The starting design is a 69-residue minibinder that lies against a type II toxin-antitoxin system PemK/MazF family toxin from a Verrucomicrobiota bacterium. Every structure and outcome described here is computed, so each verdict reflects a prediction and not an experiment.

Target sequence: MTVRQWDIWKTRPAGIQKEHWFVILSGAERLQSSSHVQINGLACFTLRGMPRSTDVRLDAADGFPAPTVCQCDLVYFLEKSQLHSHLGMVSYKRQQAIKRALIQLFRLVPG

Starting binder sequence: SYSEEELLEIFLEFINYLMDNKIPKNSPEVEEVVKEKGIPESVYEAFKSGKMKIYDKKNGKKSLDEEDQ

In silico complex, binder last:
Amino acid sequence: MTVRQWDIWKTRPAGIQKEHWFVILSGAERLQSSSHVQINGLACFTLRGMPRSTDVRLDAADGFPAPTVCQCDLVYFLEKSQLHSHLGMVSYKRQQAIKRALIQLFRLVPG
Amino acid sequence: SYSEEELLEIFLEFINYLMDNKIPKNSPEVEEVVKEKGIPESVYEAFKSGKMKIYDKKNGKKSLDEEDQ
Repeated sequence: MTVRQWDIWKTRPAGIQKEHWFVILSGAERLQSSSHVQINGLACFTLRGMPRSTDVRLDAADGFPAPTVCQCDLVYFLEKSQLHSHLGMVSYKRQQAIKRALIQLFRLVPG
Repeated sequence: SYSEEELLEIFLEFINYLMDNKIPKNSPEVEEVVKEKGIPESVYEAFKSGKMKIYDKKNGKKSLDEEDQ
């Protein structure tokens, strides 16, 4: 099973009741490493109400059948071995939107 | 200066290093890691501010369970 940056996979992190979709943020070095079992991801949720300024909308181009948001301000540690149900890959347009949201977070912090 | 992709990689590798070495996020050792690895000030300030939050197994259930309201 090959996991790639910007993939969308389903998993249930330790201590979480339900499985959720996650955008994979980790690069190839960590993803291919046998010595690092944890990787980084961003959780996706069904769009409800007004998205926050750092949320990124995902849709059918990314593999989602319904309106979805990727929450960019909370980074999860995920286990590679627990990933299943590959949904798709975040489209290039949405990859750029996620990167922009992350850099906005950095620049909004004083000093 | 760093590109957006470089800042993302630096941030992710920073939090991964802390986790891999079991360094608590509010430990004085964190500042030593920042100095040793040359972590950009903007990345370290983002980490300290909590605006870009890190899932903690003790608190992560609350964040994800908000979807189920």

The binder's first helix runs across a largely hydrophobic surface. Binder residues E4, L8 and F11 rest on I103, L102 and F106 of a target helix, while I15 and M19 cover the target's strand residue F77. Polar contacts flank this stripe: binder E5 pairs with target K99, E13 and D20 pair with target R30, and N16 hydrogen bonds to target N40. A binder loop carrying M52 to Y55 forms backbone hydrogen bonds with target D73 and V75. Beyond it, the fourth helix places L64 among target I16, H20, F45 and Y76. Each mutant is compared with the template, meaning the best design up to that point.

The S63F/D68E mutant performs on a par with the template in silico. Binder S63, in a loop, only grazes target L74 and Y76, and phenylalanine finds no lasting partner there. In the fourth helix, the longer glutamate gives up the contact that D68 makes with target K18, and nearby L64 loses much of its packing. That these losses pass without penalty suggests that this end of the binder contributes little. Neither swap is kept.

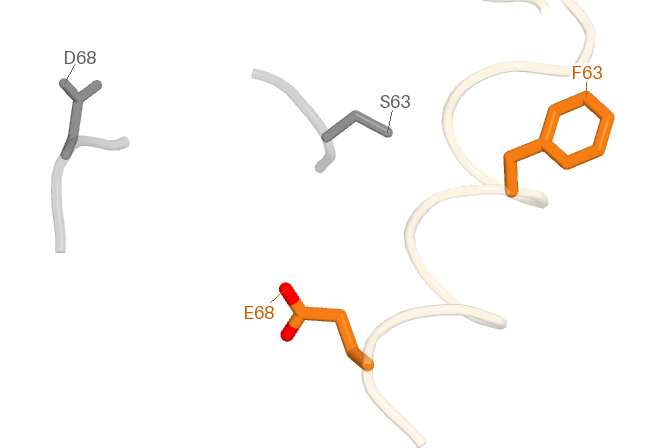
The D68E and S63F swaps, with the old binder laid onto the new pose and no target residue near enough to draw; close-ups show old side chains in gray, new ones in orange and target residues in blue. Each close-up shows one of several predicted models, with close polar atoms joined by dashes; the discussion ignores those that don't recur across predictions.

S63D likewise leaves the computed standing about where it is. Aspartate just brushes target L74, much as serine does, and its charge gains no partner. Position 63 appears too peripheral for its chemistry to matter much, and serine stays.

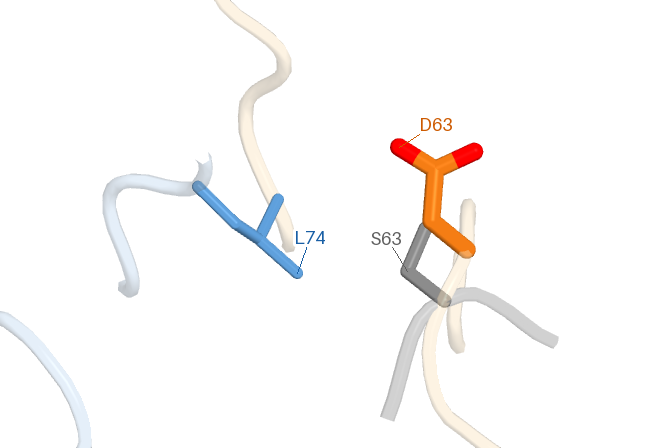
S63D beside target L74, with the old binder laid onto the new pose.

With L64F, the mutant again matches the template in silico. Leucine reaches target I16, H20, F45 and Y76, whereas the larger, more rigid phenylalanine keeps hold of I16 alone. The ring apparently fits this patch less snugly, but the design is insensitive to the difference. The swap is not carried forward.

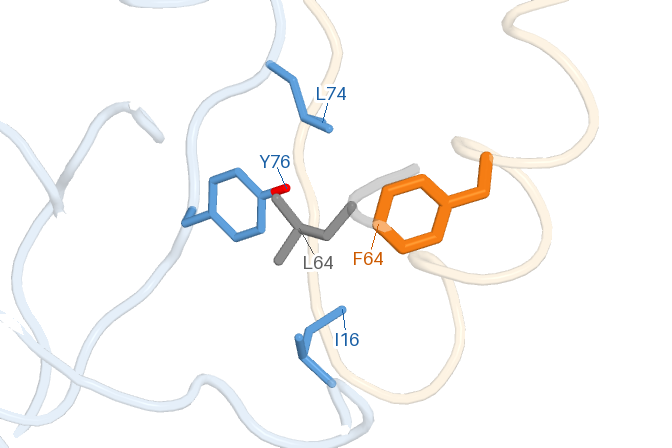
L64F with target I16, L74 and Y76, the old binder laid onto the new pose.

E67Q makes no appreciable difference to the prediction. Glutamate in the fourth helix leans on target F45 and has a backbone hydrogen bond to target R48. Glutamine, of similar size but neutral, retains the F45 contact and loses the bond. Neither the charge nor that bond seems necessary, and the template is unchanged.

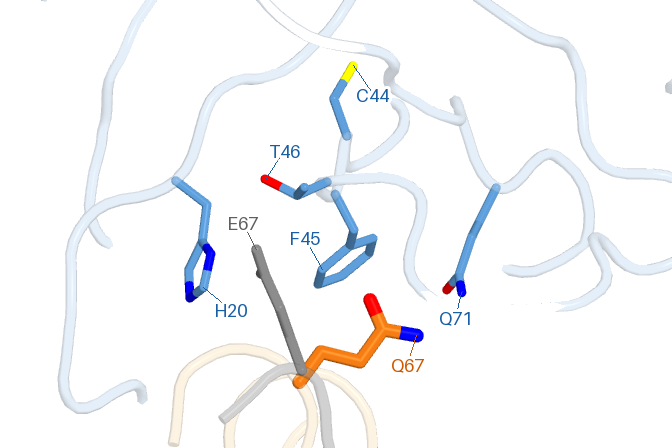
E67Q near target H20, C44, F45, T46 and Q71.

The E5F mutant underperforms in silico. Near the start of the first helix, binder E5 forms a salt bridge with target K99, while phenylalanine can only lie against the lysine. The cost could come from losing the charge pair or from placing a bulky nonpolar ring at a polar edge, and this mutant alone cannot distinguish the two. E5 is retained.

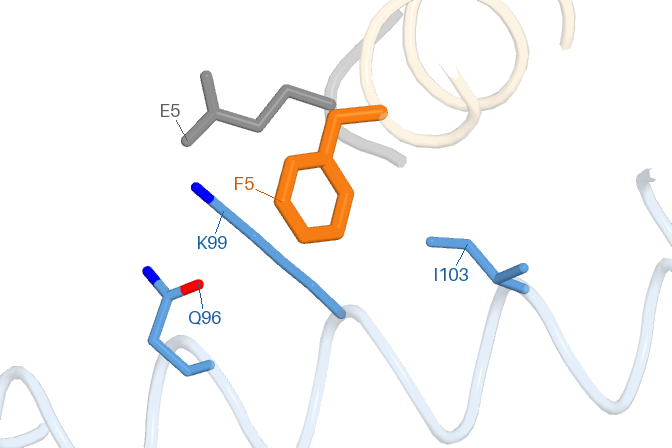
E5F with target Q96, K99 and I103.

E5A/D20Y comes out level with the template in silico. Alanine abandons the salt bridge to target K99. At the far end of the same helix, tyrosine loses both the salt bridge from D20 to target R30 and its hydrogen bond to target H36. Neither new side chain makes a lasting contact. Unless the swaps offset each other, these charge pairs are dispensable, which points to the ring as the likelier problem in E5F. The template stays as it is.

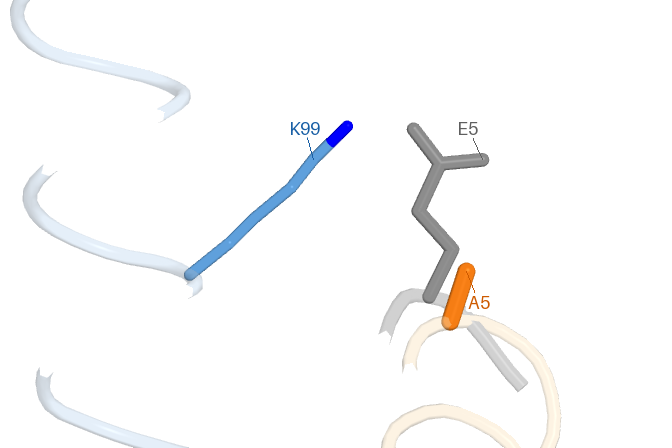
The E5A swap next to target K99.

M19S outperforms the template in silico. Methionine, late in the first helix, offers only packing against target F77. Serine still touches that ring and adds a hydrogen bond to target Q38, and binder N16 now bonds to Q38 as well. A small hydroxyl side chain plausibly suits this boundary between aromatic and polar surface, leaving room for a hydrogen-bond network around the glutamine. The gain comes even though binder D20 loses its links to target R30 and H36. This mutant becomes the template.

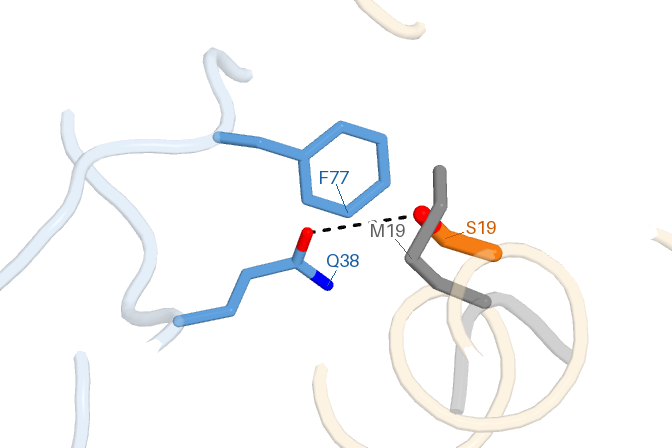
M19S with target Q38 and F77.

I15K underperforms by a wide margin in silico. Binder I15 sits in the first helix's hydrophobic stripe, against target V75 and F77. With lysine there, no reliable bound arrangement is predicted, so its contacts cannot be described. The likely cause is the cost of burying a charge against nonpolar side chains that cannot compensate for its lost water. Isoleucine remains.

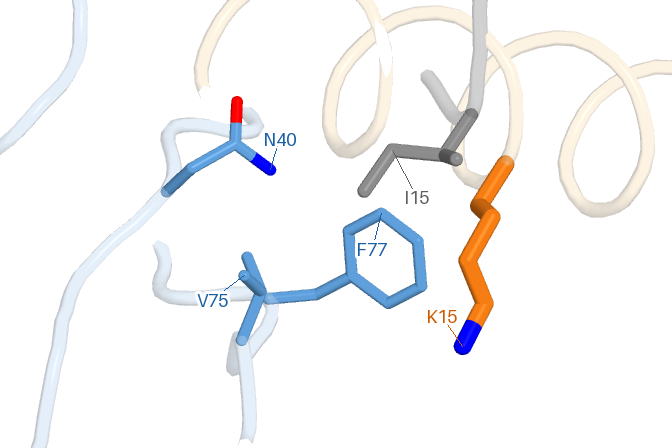
I15K with target N40, V75 and F77, the mutant laid onto the earlier design's pose.

For S19M/S49M, the result is a mutant that underperforms the M19S template in silico. Restoring methionine at position 19 preserves packing on target F77 but removes the hydrogen bonds to target Q38 from both this position and binder N16. In the third helix, S49 has no stable contact, and its replacement merely skims target R107. The salt bridge from binder D20 to target R30 returns without rescuing the design. The two swaps are not separated here, although the decline agrees with the earlier benefit of serine at 19. Both are discarded.

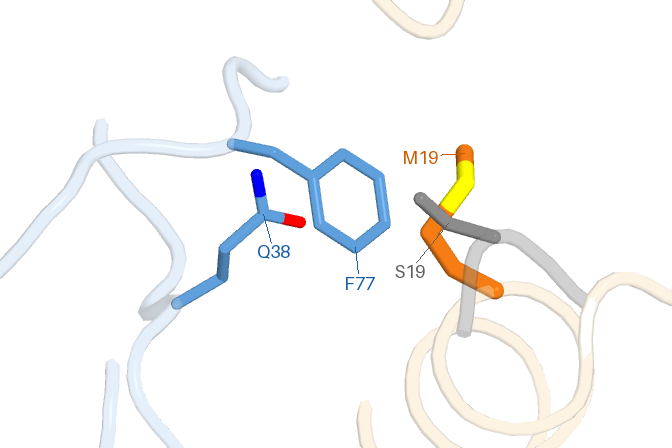
The S19M swap beside target Q38 and F77.

S19F/D68A also underperforms in silico. Phenylalanine lies against target Q38 and F77 but cannot replace the serine's hydrogen bond, and the bond from binder N16 to Q38 disappears again. Alanine at 68 gives up the packing and hydrogen bond that aspartate makes with target H20 in this template. Either swap could contribute, but the loss of the Q38 network is a feature shared with the previous mutant. The template keeps S19 and D68.

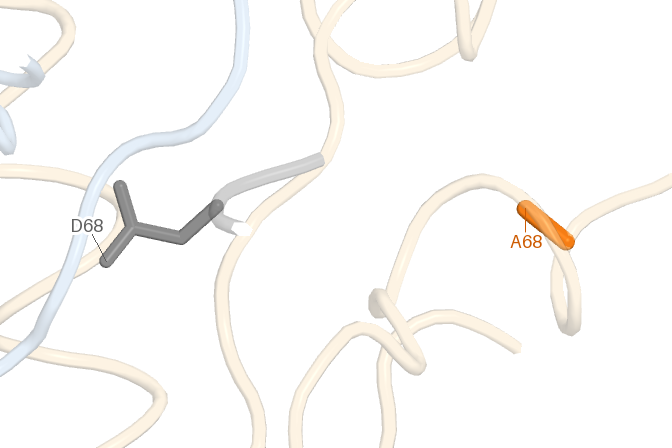
The D68A swap, with the old binder laid onto the new pose and no target residue close enough to draw.

The M52F/E67L mutant neither outperforms nor underperforms in silico. From the binder loop, flexible M52 reaches target V75, L102, L105 and F106, whereas phenylalanine meets only F106. Leucine at 67 loses touch with target F45. The binder also shifts, bringing its E4 and L7 onto target P110 and L8 onto target K99, while other packing, including that of binder A46 on target F106, is lost. The new contacts may balance the old ones. Neither swap is adopted.

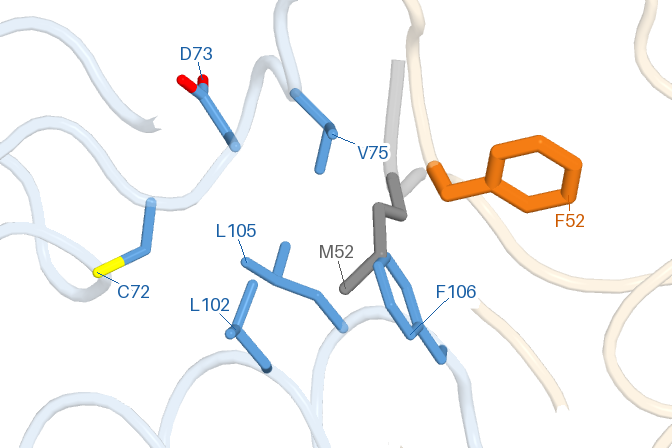
The M52F swap among target C72, D73, V75, L102, L105 and F106.

E4F/L7V outperforms the template in silico. Before the swaps, both of these first-helix residues touch only target I103. Afterwards, F4 spreads across target K99, L102, I103 and F106, and the shorter V7 settles against target F106 and L108. Replacing a carboxylate with a nonpolar group plausibly suits this hydrophobic face, although the credit belongs to the pair. The improvement survives the loss of binder L8's contact with target L102 and a close approach of like charges between binder E9 and target E29. Both swaps join M19S in the new template.

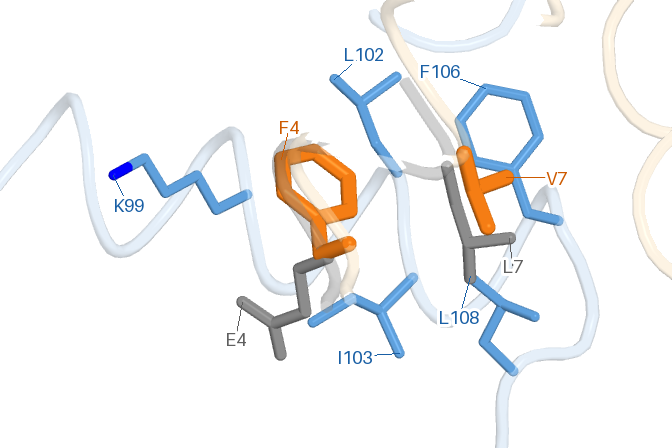
E4F and L7V against target K99, L102, I103, F106 and L108.

Applied to that template, F4S underperforms in silico. Serine reaches only target I103, leaving the rest of the ring's footprint. Binder L8 moves off target F106 and onto L25 and L102, but this does not make up the deficit. A side chain this small and polar probably covers too little of the target helix, and F4 is kept.

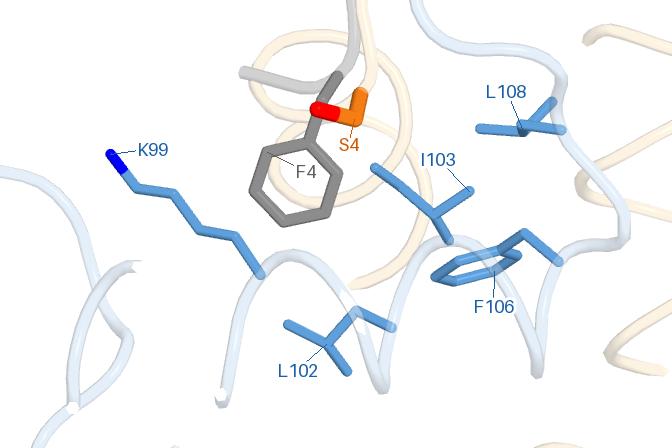
F4S with target K99, L102, I103, F106 and L108.

A46G/M52F is a mutant that underperforms in silico. The methyl group of A46, in the third helix, rests on target F106, while glycine makes only glancing contact with F106 and R107 and tends to destabilize helices. Phenylalanine at 52 again touches F106 alone, giving up target D73, V75 and L105. Binder V7 and L8 also leave F106, and binder K53 loses its salt bridge to target D73. Because M52F was tolerated in an earlier pairing, glycine is a reasonable suspect, but the template differs and neither swap is isolated. Both are dropped.

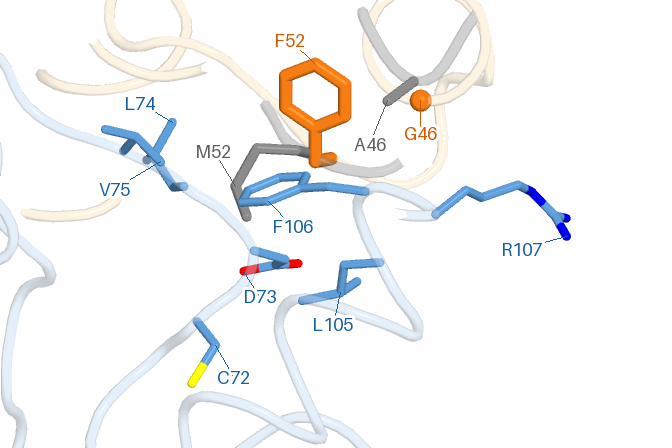
M52F and A46G near target D73, V75, L105, F106 and R107.

F4T holds even with the template in silico. Threonine touches target K99 and I103, and binder L8 moves onto target L25 and L102, as it does with serine. Threonine's extra methyl group may supply just enough packing to explain why it fares better than serine, though the contacts differ only modestly. An aromatic ring is therefore not required at position 4. With no gain from the swap, phenylalanine stays.

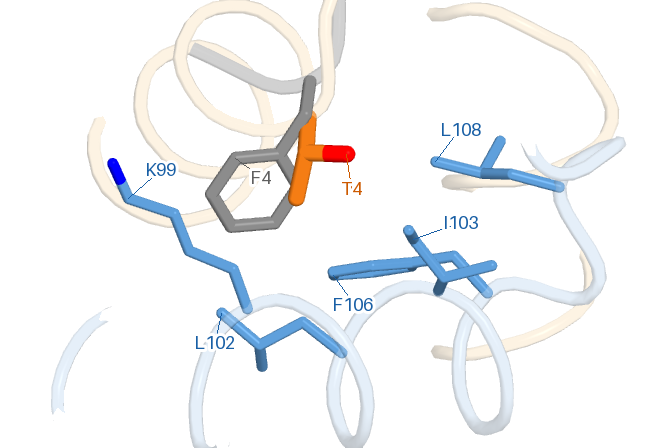
F4T with target K99, L102, I103, F106 and L108.

L64E produces no clear change in silico. Leucine in this template nestles among target I16, H20, F22, A43 and Y76, while glutamate holds no lasting contact, and neighbouring binder D65 lets go of target Q17 and H20. Binder M52 gains contact with target L102, and Y55 gains a hydrogen bond to the backbone of target G15. Together with L64F, this suggests that the fourth helix adds little despite its apparently good fit. The swap is not kept.

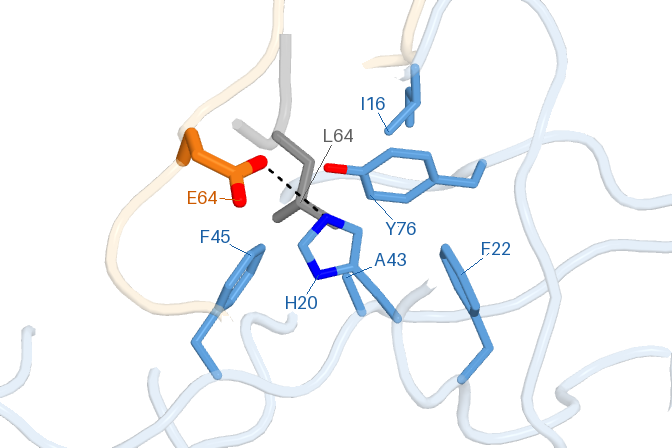
L64E with target I16, H20, F22, A43, F45 and Y76.

The best design overall is E4F/L7V/M19S, which greatly outperforms the starting design in silico and has a confidently predicted interface.

Final binder sequence: SYSFEEVLEIFLEFINYLSDNKIPKNSPEVEEVVKEKGIPESVYEAFKSGKMKIYDKKNGKKSLDEEDQ

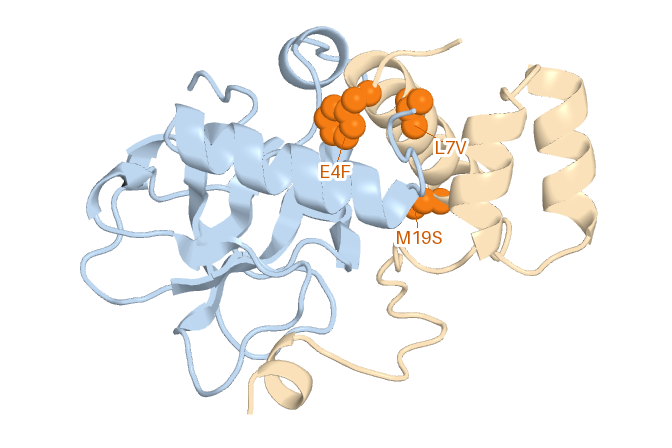
The whole final complex, with the target in pale blue, the binder in pale orange and the side chains that differ from the start as orange spheres.

For this target, the predictions favor a binder whose first helix lays nonpolar side chains along the surface running from target L102, I103 and F106 to F77. Binder position 15 is best kept hydrophobic, since lysine there is the most damaging swap tried. Position 4 does well with phenylalanine alongside V7 and accepts threonine, but not serine. At position 19, the predictions prefer serine, which touches target F77 and joins binder N16 in hydrogen bonding to target Q38; designs with methionine or phenylalanine there fare worse.

The favored design also retains A46 against target F106, M52 reaching between target V75 and L105, and the backbone pairing of binder K53 and Y55 with target D73 and V75, although these are not tested individually. Phenylalanine at position 5 and the A46G/M52F combination are best avoided. The salt bridges from binder E5 and D20 appear expendable, and positions 63, 64, 67 and 68 offer latitude with little prospect of gain. Predicted binding seems to depend chiefly on covering the hydrophobic surface and satisfying the polar residues at its edge.